A nanobody against a Clostridium helix-turn-helix domain protein

The surface that this nanobody covered on its target, a helix-turn-helix domain protein from Clostridium, was a patch of strand and loop beside a helix. Proline, leucine and isoleucine side chains made much of it hydrophobic, while lysines, glutamates and an asparagine supplied charged and polar groups.

Target sequence: MIKERLNELPPLITVKEMAQVLRIERSTANEIIYRENFTIIMLKSRRTRIIKEELINWLENNTAKYKFNG

Starting nanobody: QLQLVESGGGLVQPGGSLRLSCEASGFIVSINHMGWYRQAPGKQRELVAFISRSGETDYADSVKGRFTISRDNAKNTVYLQMNSLRPEDTAIYYCAKIGGSGRRRSPGGYNYWGKGTPVTVSS

This is the structural model for those sequences.
Amino acid sequence: MIKERLNELPPLITVKEMAQVLRIERSTANEIIYRENFTIIMLKSRRTRIIKEELINWLENNTAKYKFNG
Amino acid sequence: QLQLVESGGGLVQPGGSLRLSCEASGFIVSINHMGWYRQAPGKQRELVAFISRSGETDYADSVKGRFTISRDNAKNTVYLQMNSLRPEDTAIYYCAKIGGSGRRRSPGGYNYWGKGTPVTVSS
């Protein structure tokens, strides 16, 4: 289950972690982040994070677009 | 009007401790993502500690085990407990309401910032 995999992650996650949980390419995850206006947190050395709770909320609002069968 | 007021900064010796406070008005801390950032002269502002709306916490690698973010929802206040302070922790520390309702995103662009509280760690 996507929700179970998300629960194991810290509150700030990488684009790679998002892509892995959703089973999509990093480029697709980046597109979603920008298109859907996810909060982007910039860390030291230009590393980025997104907020896991925003991703969870977005998935719940887009359940018809994404299968939660896993 | 949103307002964040930081306090508790000062001069401290290496190995010392400080507790920063951030009192919020105009919004409710407990339903927002909050954080502490710091900025040293000539450097970019960097996230130090994060607390999610649900209360989960995360930290920059450089401060893990030394700094603790917490909140008191009844006082609408966020705290940063800083232990084992080092000279490289010297910076202006800013409380932030992280994220928002904006349509366009840039790093830090939708955050709301306090005025900051200076912290100097010097032997």
């Amino acid at each position: 289950m996507i929700k179970e995999r998300l629960n194991e992650l810290p509150p700030l996650i990488t684009v790679k972690e998002m892509a892995q949980v959703l089973r999509i390419e990093r480029s697709t995850a980046n597109e979603i982040i920008y298109r859907e206006n996810f909060t982007i947190i910039m860390l030291k050395s230009r590393r980025t994070r997104i907020i896991k709770e925003e991703l969870i909320n977005w998935l719940e609002n887009n359940t018809a677009k994404y299968k939660f069968n896993g | 009007q949103l307002q964040l007021v930081e306090s508790g900064g000062g001069l401290v010796q290496p190995g010392g401790s400080l507790r920063l406070s951030c009192e919020a008005s105009g919004f409710i801390v407990s339903i927002n993502h909050m954080g502490w950032y710091r900025q040293a002269p000539g450097k970019q502002r960097e996230l130090v500690a994060f607390i999610s709306r649900s209360g989960e916490t995360d930290y920059a690698d450089s401060v893990k085990g030394r700094f603790t973010i917490s909140r008191d929802n009844a006082k609408n206040t966020v705290y940063l407990q800083m232990n084992s302070l080092r000279p490289e922790d010297t910076a202006i520390y800013y409380c932030a309401k992280i994220g928002g309702s904006g349509r366009r995103r840039s790093p830090g662009g939708y955050n709301y910032w306090g005025k900051g509280t200076p912290v100097t760690v010097s032997s």

Residues were numbered sequentially along each chain, without an antibody numbering scheme. Each variant was made from the best design so far, called the template, and compared with it. All structures and effects on binding came from computation rather than experiment.

1. R103D, in the nanobody's CDR3, left predicted affinity about the same. R103 had made a backbone hydrogen bond to target N37, whereas the aspartate had no lasting contact, which suggested that the bond contributed little. The starting design remained the template.

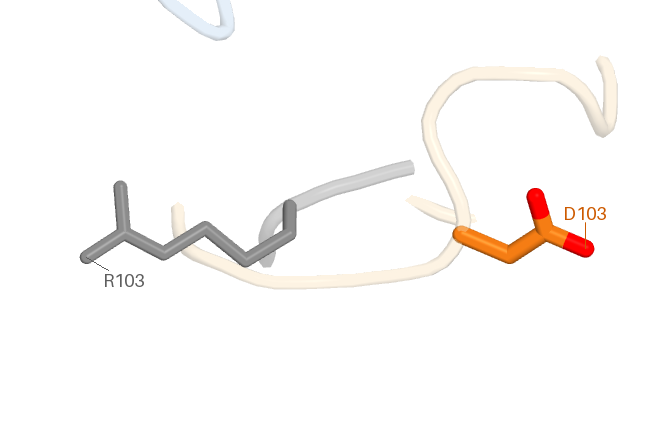
R103D, with the old binder overlaid on the new pose, the old side chain gray and the new one orange; target residues, blue in close-ups, lay too far away to draw. In every panel, a dashed line is a polar contact in that particular model; the text goes by what most predictions agree on, which may be fewer bonds.

2. With H33F, in CDR1, predicted affinity rose. The histidine had rested against target I51 and E53, and the phenylalanine kept both contacts while also reaching E54. A slightly larger, less polar ring probably fitted the isoleucine and the carbon stems of the glutamates better. This variant became the template.

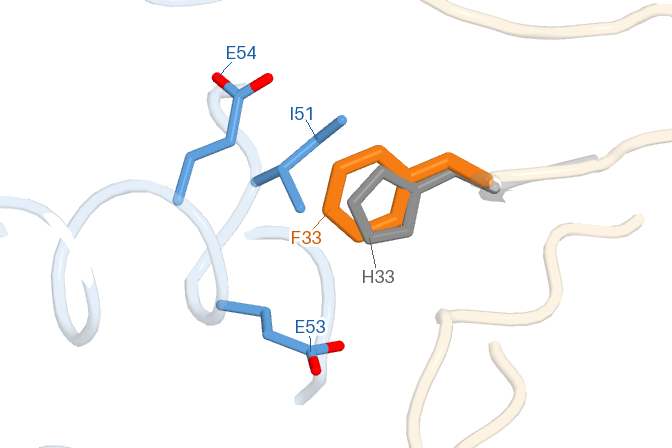
H33F beside target I51, E53 and E54.

3. G108D, in CDR3, made no real difference to predicted affinity. Neither the glycine nor the aspartate engaged the target consistently, so the added charge had no evident partner. The template kept G108.

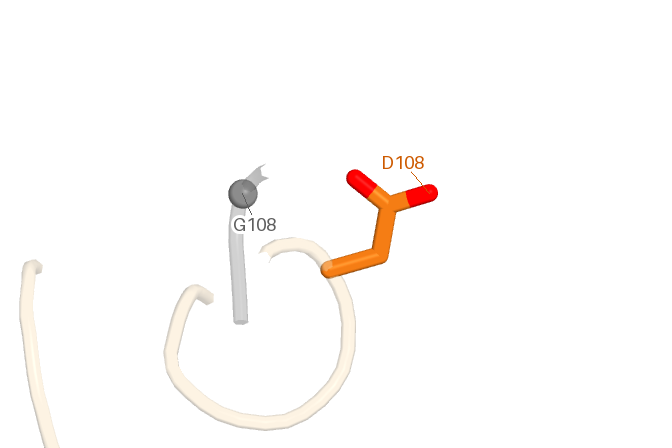
G108D, with the old binder overlaid on the new pose and no target residue in range.

4. D58W in CDR2 and R103D in CDR3 together raised predicted affinity. D58 had touched target P11 and L12, while the tryptophan spanned L12 and L43, a plausible hydrophobic bed for its broad ring. Position 103 had no stable contact in either this template or the variant. R103D had been neutral earlier, which hinted at the tryptophan, but D58W was not tested alone. Both changes were carried forward.

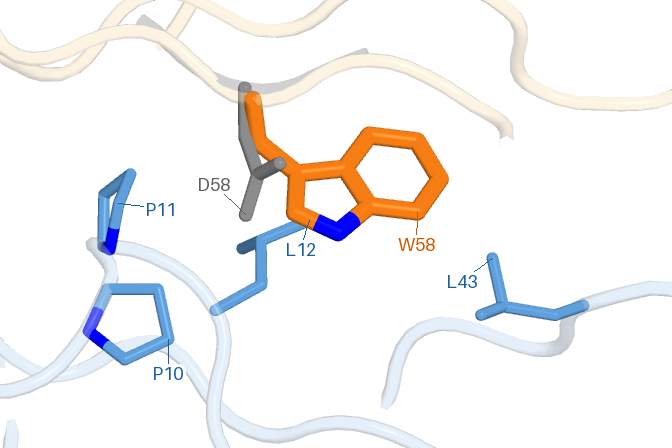
D58W among target P10, P11, L12 and L43.

5. After I31L, in CDR1, predicted affinity held steady. One hydrophobic side chain replaced its isomer, and neither settled against the target. The change was not kept.

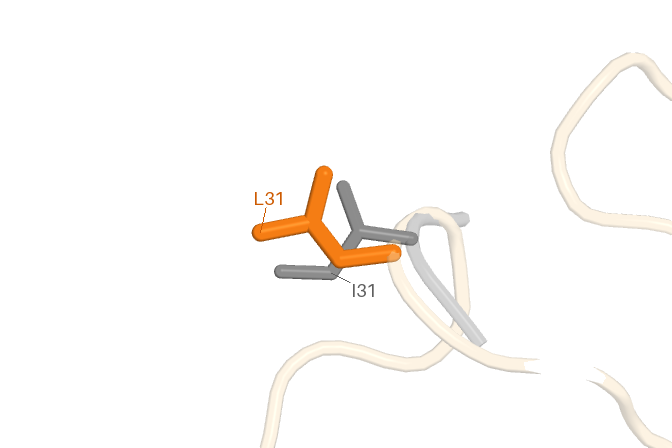
I31L, with no target residue near enough to draw.

6. G108D, tried on the newer template, again left predicted affinity essentially unchanged. Where the glycine had no regular partner, the aspartate now formed a backbone-to-backbone hydrogen bond with target I40 and a hydrogen bond to the backbone of M42. Nanobody G102 also gained a backbone hydrogen bond to target N37. These bonds may only have repaid the cost of taking polar groups out of water. The template stayed as it was.

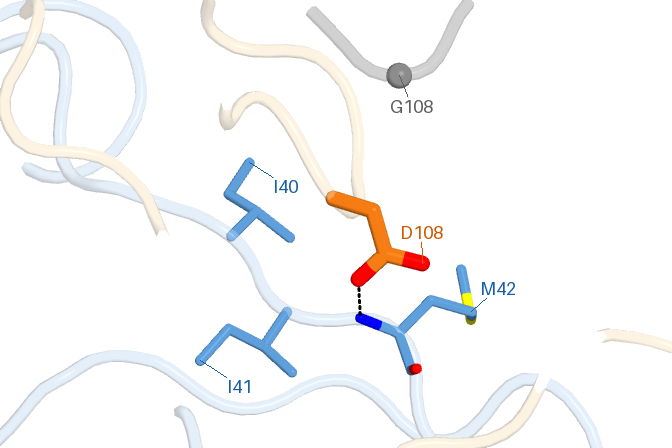
G108D near target I40, I41 and M42, with the old binder overlaid on the new pose.

7. Predicted affinity fell sharply with I98H, in CDR3. Both residues lay against I41 on the target's strand, but with histidine the nanobody shifted its pose. A flat, polar ring was probably a poor substitute for an aliphatic side chain on this hydrophobic spot. I98 was retained.

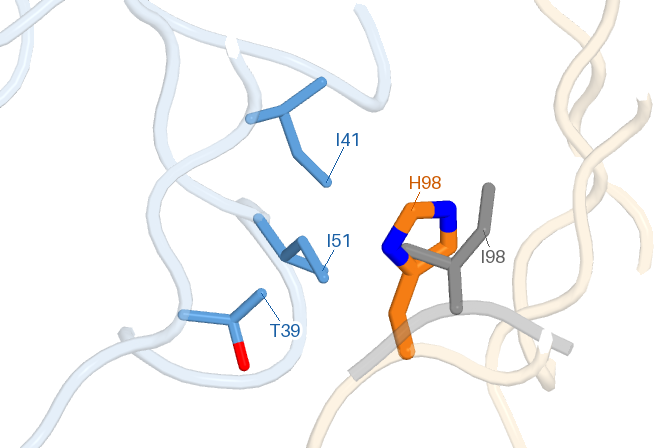
I98H with target T39, I41 and I51.

8. F50Y, in CDR2, lowered predicted affinity. The phenylalanine had nestled among target P11, L12, I41 and I51, of which the tyrosine held only L12 and I41. Elsewhere, nanobody Y37 and L47 gained hydrogen bonds to the backbone of target M42 and L43, respectively, and nanobody R53 lost its backbone bond to target E53. The added hydroxyl seemed hard to accommodate in such nonpolar surroundings, and F50 stayed.

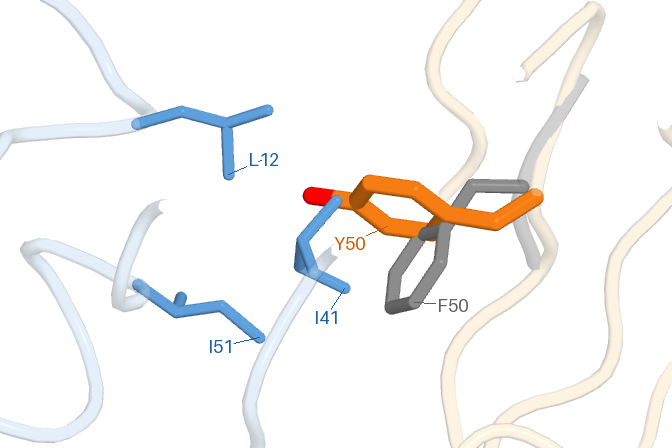
F50Y with target L12, I41 and I51, the old binder overlaid on the new pose.

9. W58V brought a large fall in predicted affinity. The valine touched target P11 and L12 and no longer reached L43. Its neighbours in CDR2 were disturbed too: F50 lost target P11, S52 its hydrogen bond to E53, and E56 its salt bridge with K52. Nanobody S54 gained a hydrogen bond to target E53, but E56 came close to that same negative charge. The cost may have lain in this wider rearrangement. The template kept W58.

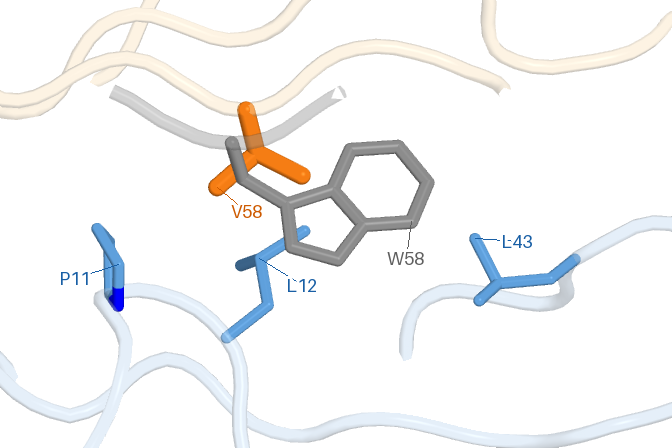
W58V beside target P11, L12 and L43.

10. The pair I31N and W58D left predicted affinity roughly level, and was not adopted. Position 31 still had no persistent contact, and the aspartate traded target L43 for P11 while keeping L12. Valine had touched the same residues, so losing L43 could hardly explain its fall alone. Unless I31N masked a loss, tryptophan had little advantage over aspartate here, which left the source of the gain in variant 4 uncertain.

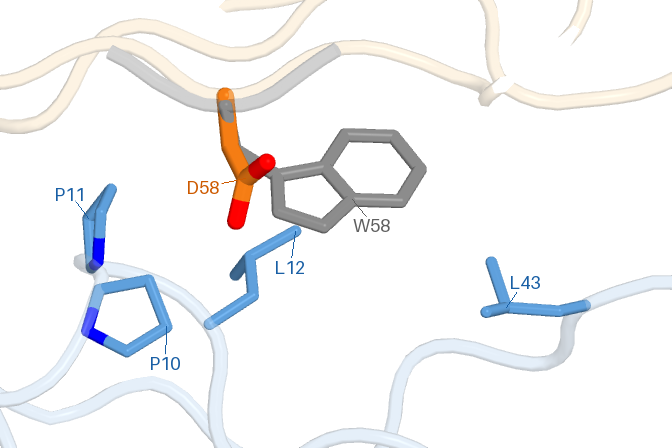
W58D with target P10, P11, L12 and L43.

11. When E56R reversed a charge in CDR2, predicted affinity fell. The glutamate had leaned on target P11 and formed a salt bridge with K52. The arginine gave up both for a salt bridge with target E53, apparently an unequal exchange. E56 remained.

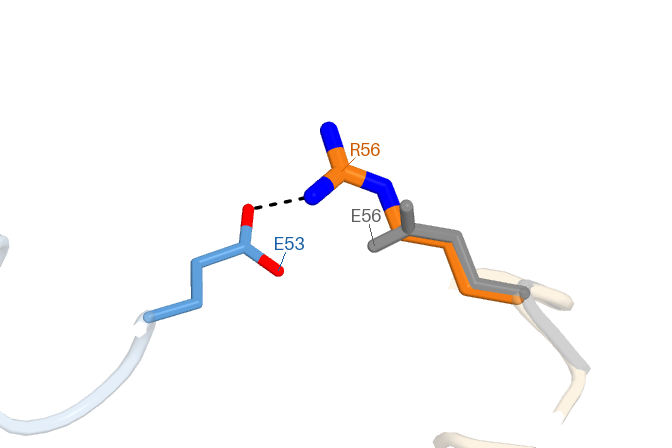
E56R and target E53, with the old binder overlaid on the new pose.

12. I28T, in CDR1, produced a rise in predicted affinity. Threonine is smaller and more polar than isoleucine, but neither stayed in touch with the target, so the contacts did not explain the gain. The change joined the template.

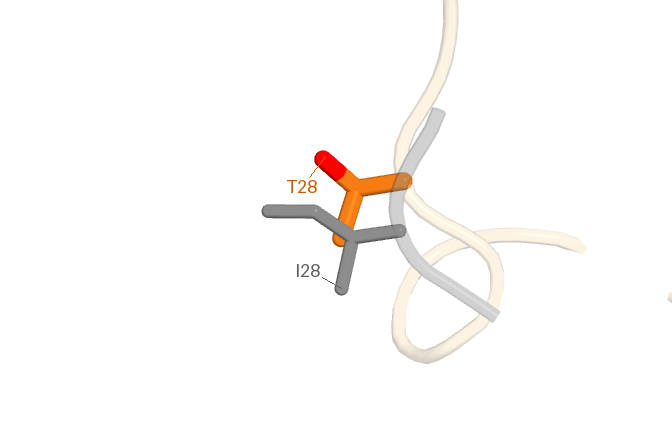
I28T, with no target residue close enough to show.

13. F33T sent predicted affinity steeply down. The ring's contacts with target I51, E53 and E54 gave way to a contact with T39, the pose moved, and nanobody R104 stopped packing against target N37. Threonine was probably too small to fill the space the ring had occupied. F33 was kept.

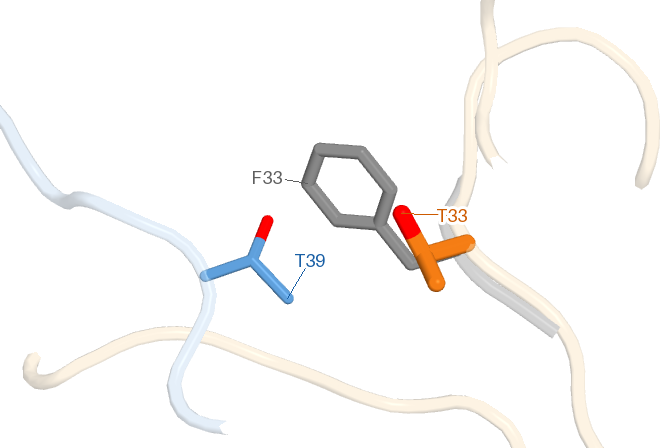
F33T and target T39, with the old binder overlaid on the new pose.

14. Predicted affinity fell when S54R and E56Y were combined in CDR2. R54 preserved the serine's backbone hydrogen bond to target E53 and added packing against it. Y56 still touched target P11 but could not form the salt bridge with K52. That loss echoed E56R and offered a likely reason, although the two changes were not separated. Neither was adopted.

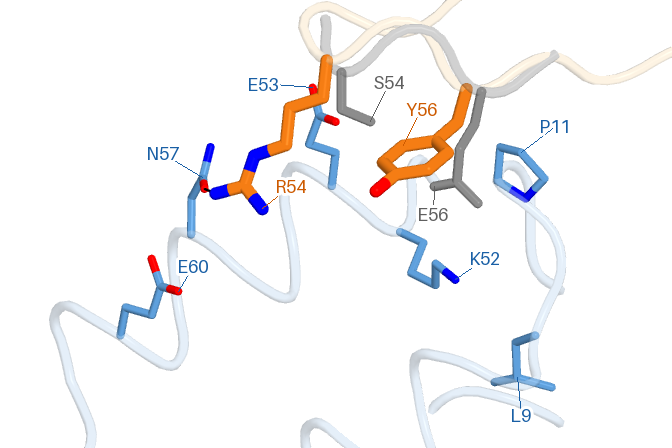
S54R and E56Y with target L9, P11, K52, E53, N57 and E60.

15. With F33I, predicted affinity fell a long way. Isoleucine held target I51 but lost E53 and E54, and the nanobody sat differently. Its E46, L47 and F50 came away from target K44, L43 and I41, respectively, while its L47, S52 and W58 picked up I41, E53 and P11. Hydrophobicity alone therefore seemed insufficient at position 33, where the shape and reach of a ring probably mattered. The template was unchanged.

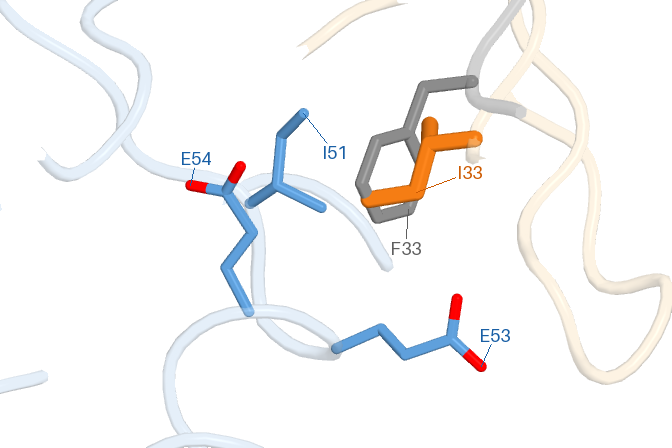
F33I beside target I51, E53 and E54.

16. S52P in CDR2, paired with R104W in CDR3, reduced predicted affinity. The proline only grazed target E53, to which the serine had hydrogen-bonded. R104 had bonded to the backbone of target I33, N37 and F38, with a further hydrogen bond and packing at N37, whereas the tryptophan simply lay against I40. Nanobody W58 gained contact with target P11, and G100 a backbone hydrogen bond to target T39. Both changes removed hydrogen bonds, so either could have been responsible, and both were dropped.

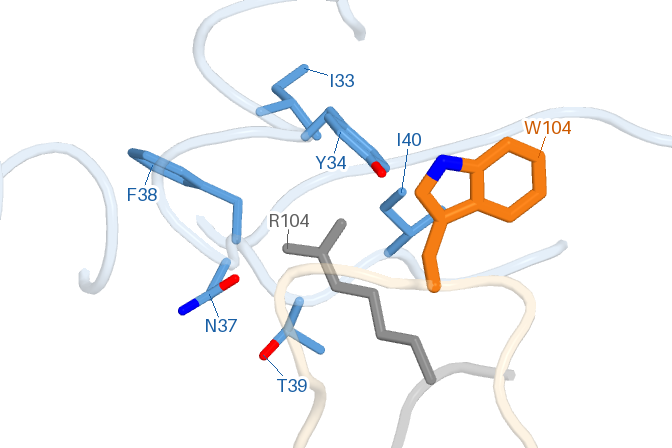
R104W among target I33, Y34, N37, F38, T39 and I40.

17. F33A together with W58V caused a heavy fall in predicted affinity. The alanine kept none of the ring's contacts, and the valine again exchanged target L43 for P11. As the pose shifted, nanobody E46 and E56 lost their salt bridges with target K44 and K52, F50 left target P11, and E56 approached the like-charged target E53. W58V alone had already been costly, so the alanine's share was unknown. The template stood.

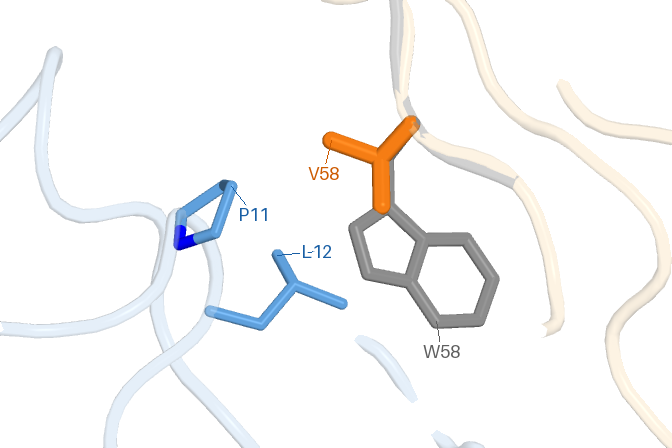
W58V with target P11 and L12, the old binder overlaid on the new pose.

The best design was variant 12, which carried I28T, H33F, D58W and R103D. Its predicted affinity was far above that of the starting nanobody, and its interface was modelled with confidence.

Final nanobody: QLQLVESGGGLVQPGGSLRLSCEASGFTVSINFMGWYRQAPGKQRELVAFISRSGETWYADSVKGRFTISRDNAKNTVYLQMNSLRPEDTAIYYCAKIGGSGDRRSPGGYNYWGKGTPVTVSS

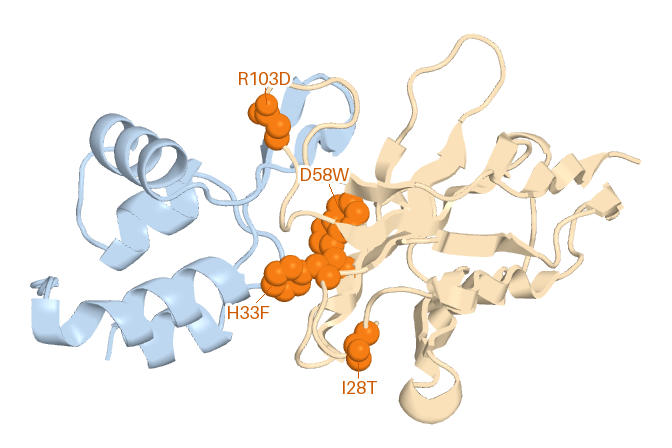
The whole final complex, with the target pale blue, the nanobody pale orange and the side chains that differed from the start as orange spheres.

The predictions favored a binder that met this target's hydrophobic patch with nonpolar side chains of particular shapes. Phenylalanine did best at position 33, against target I51, E53 and E54. Nanobody F50 covered target P11, L12, I41 and I51, with I98 also on I41. Tryptophan at 58 bridged target L12 and L43, although aspartate did about as well alongside I31N. Threonine at 28 was favored for no visible reason.

Around that core, the predictions favored keeping the polar partners, most clearly a glutamate at 56 facing target K52. The case for nanobody S52 at target E53, and for R104 at the backbone around target N37, rested on a paired change. The choices to avoid, as modelled, were small or branched residues at 33, tyrosine at 50, histidine at 98, valine at 58 and loss of the negative charge at 56.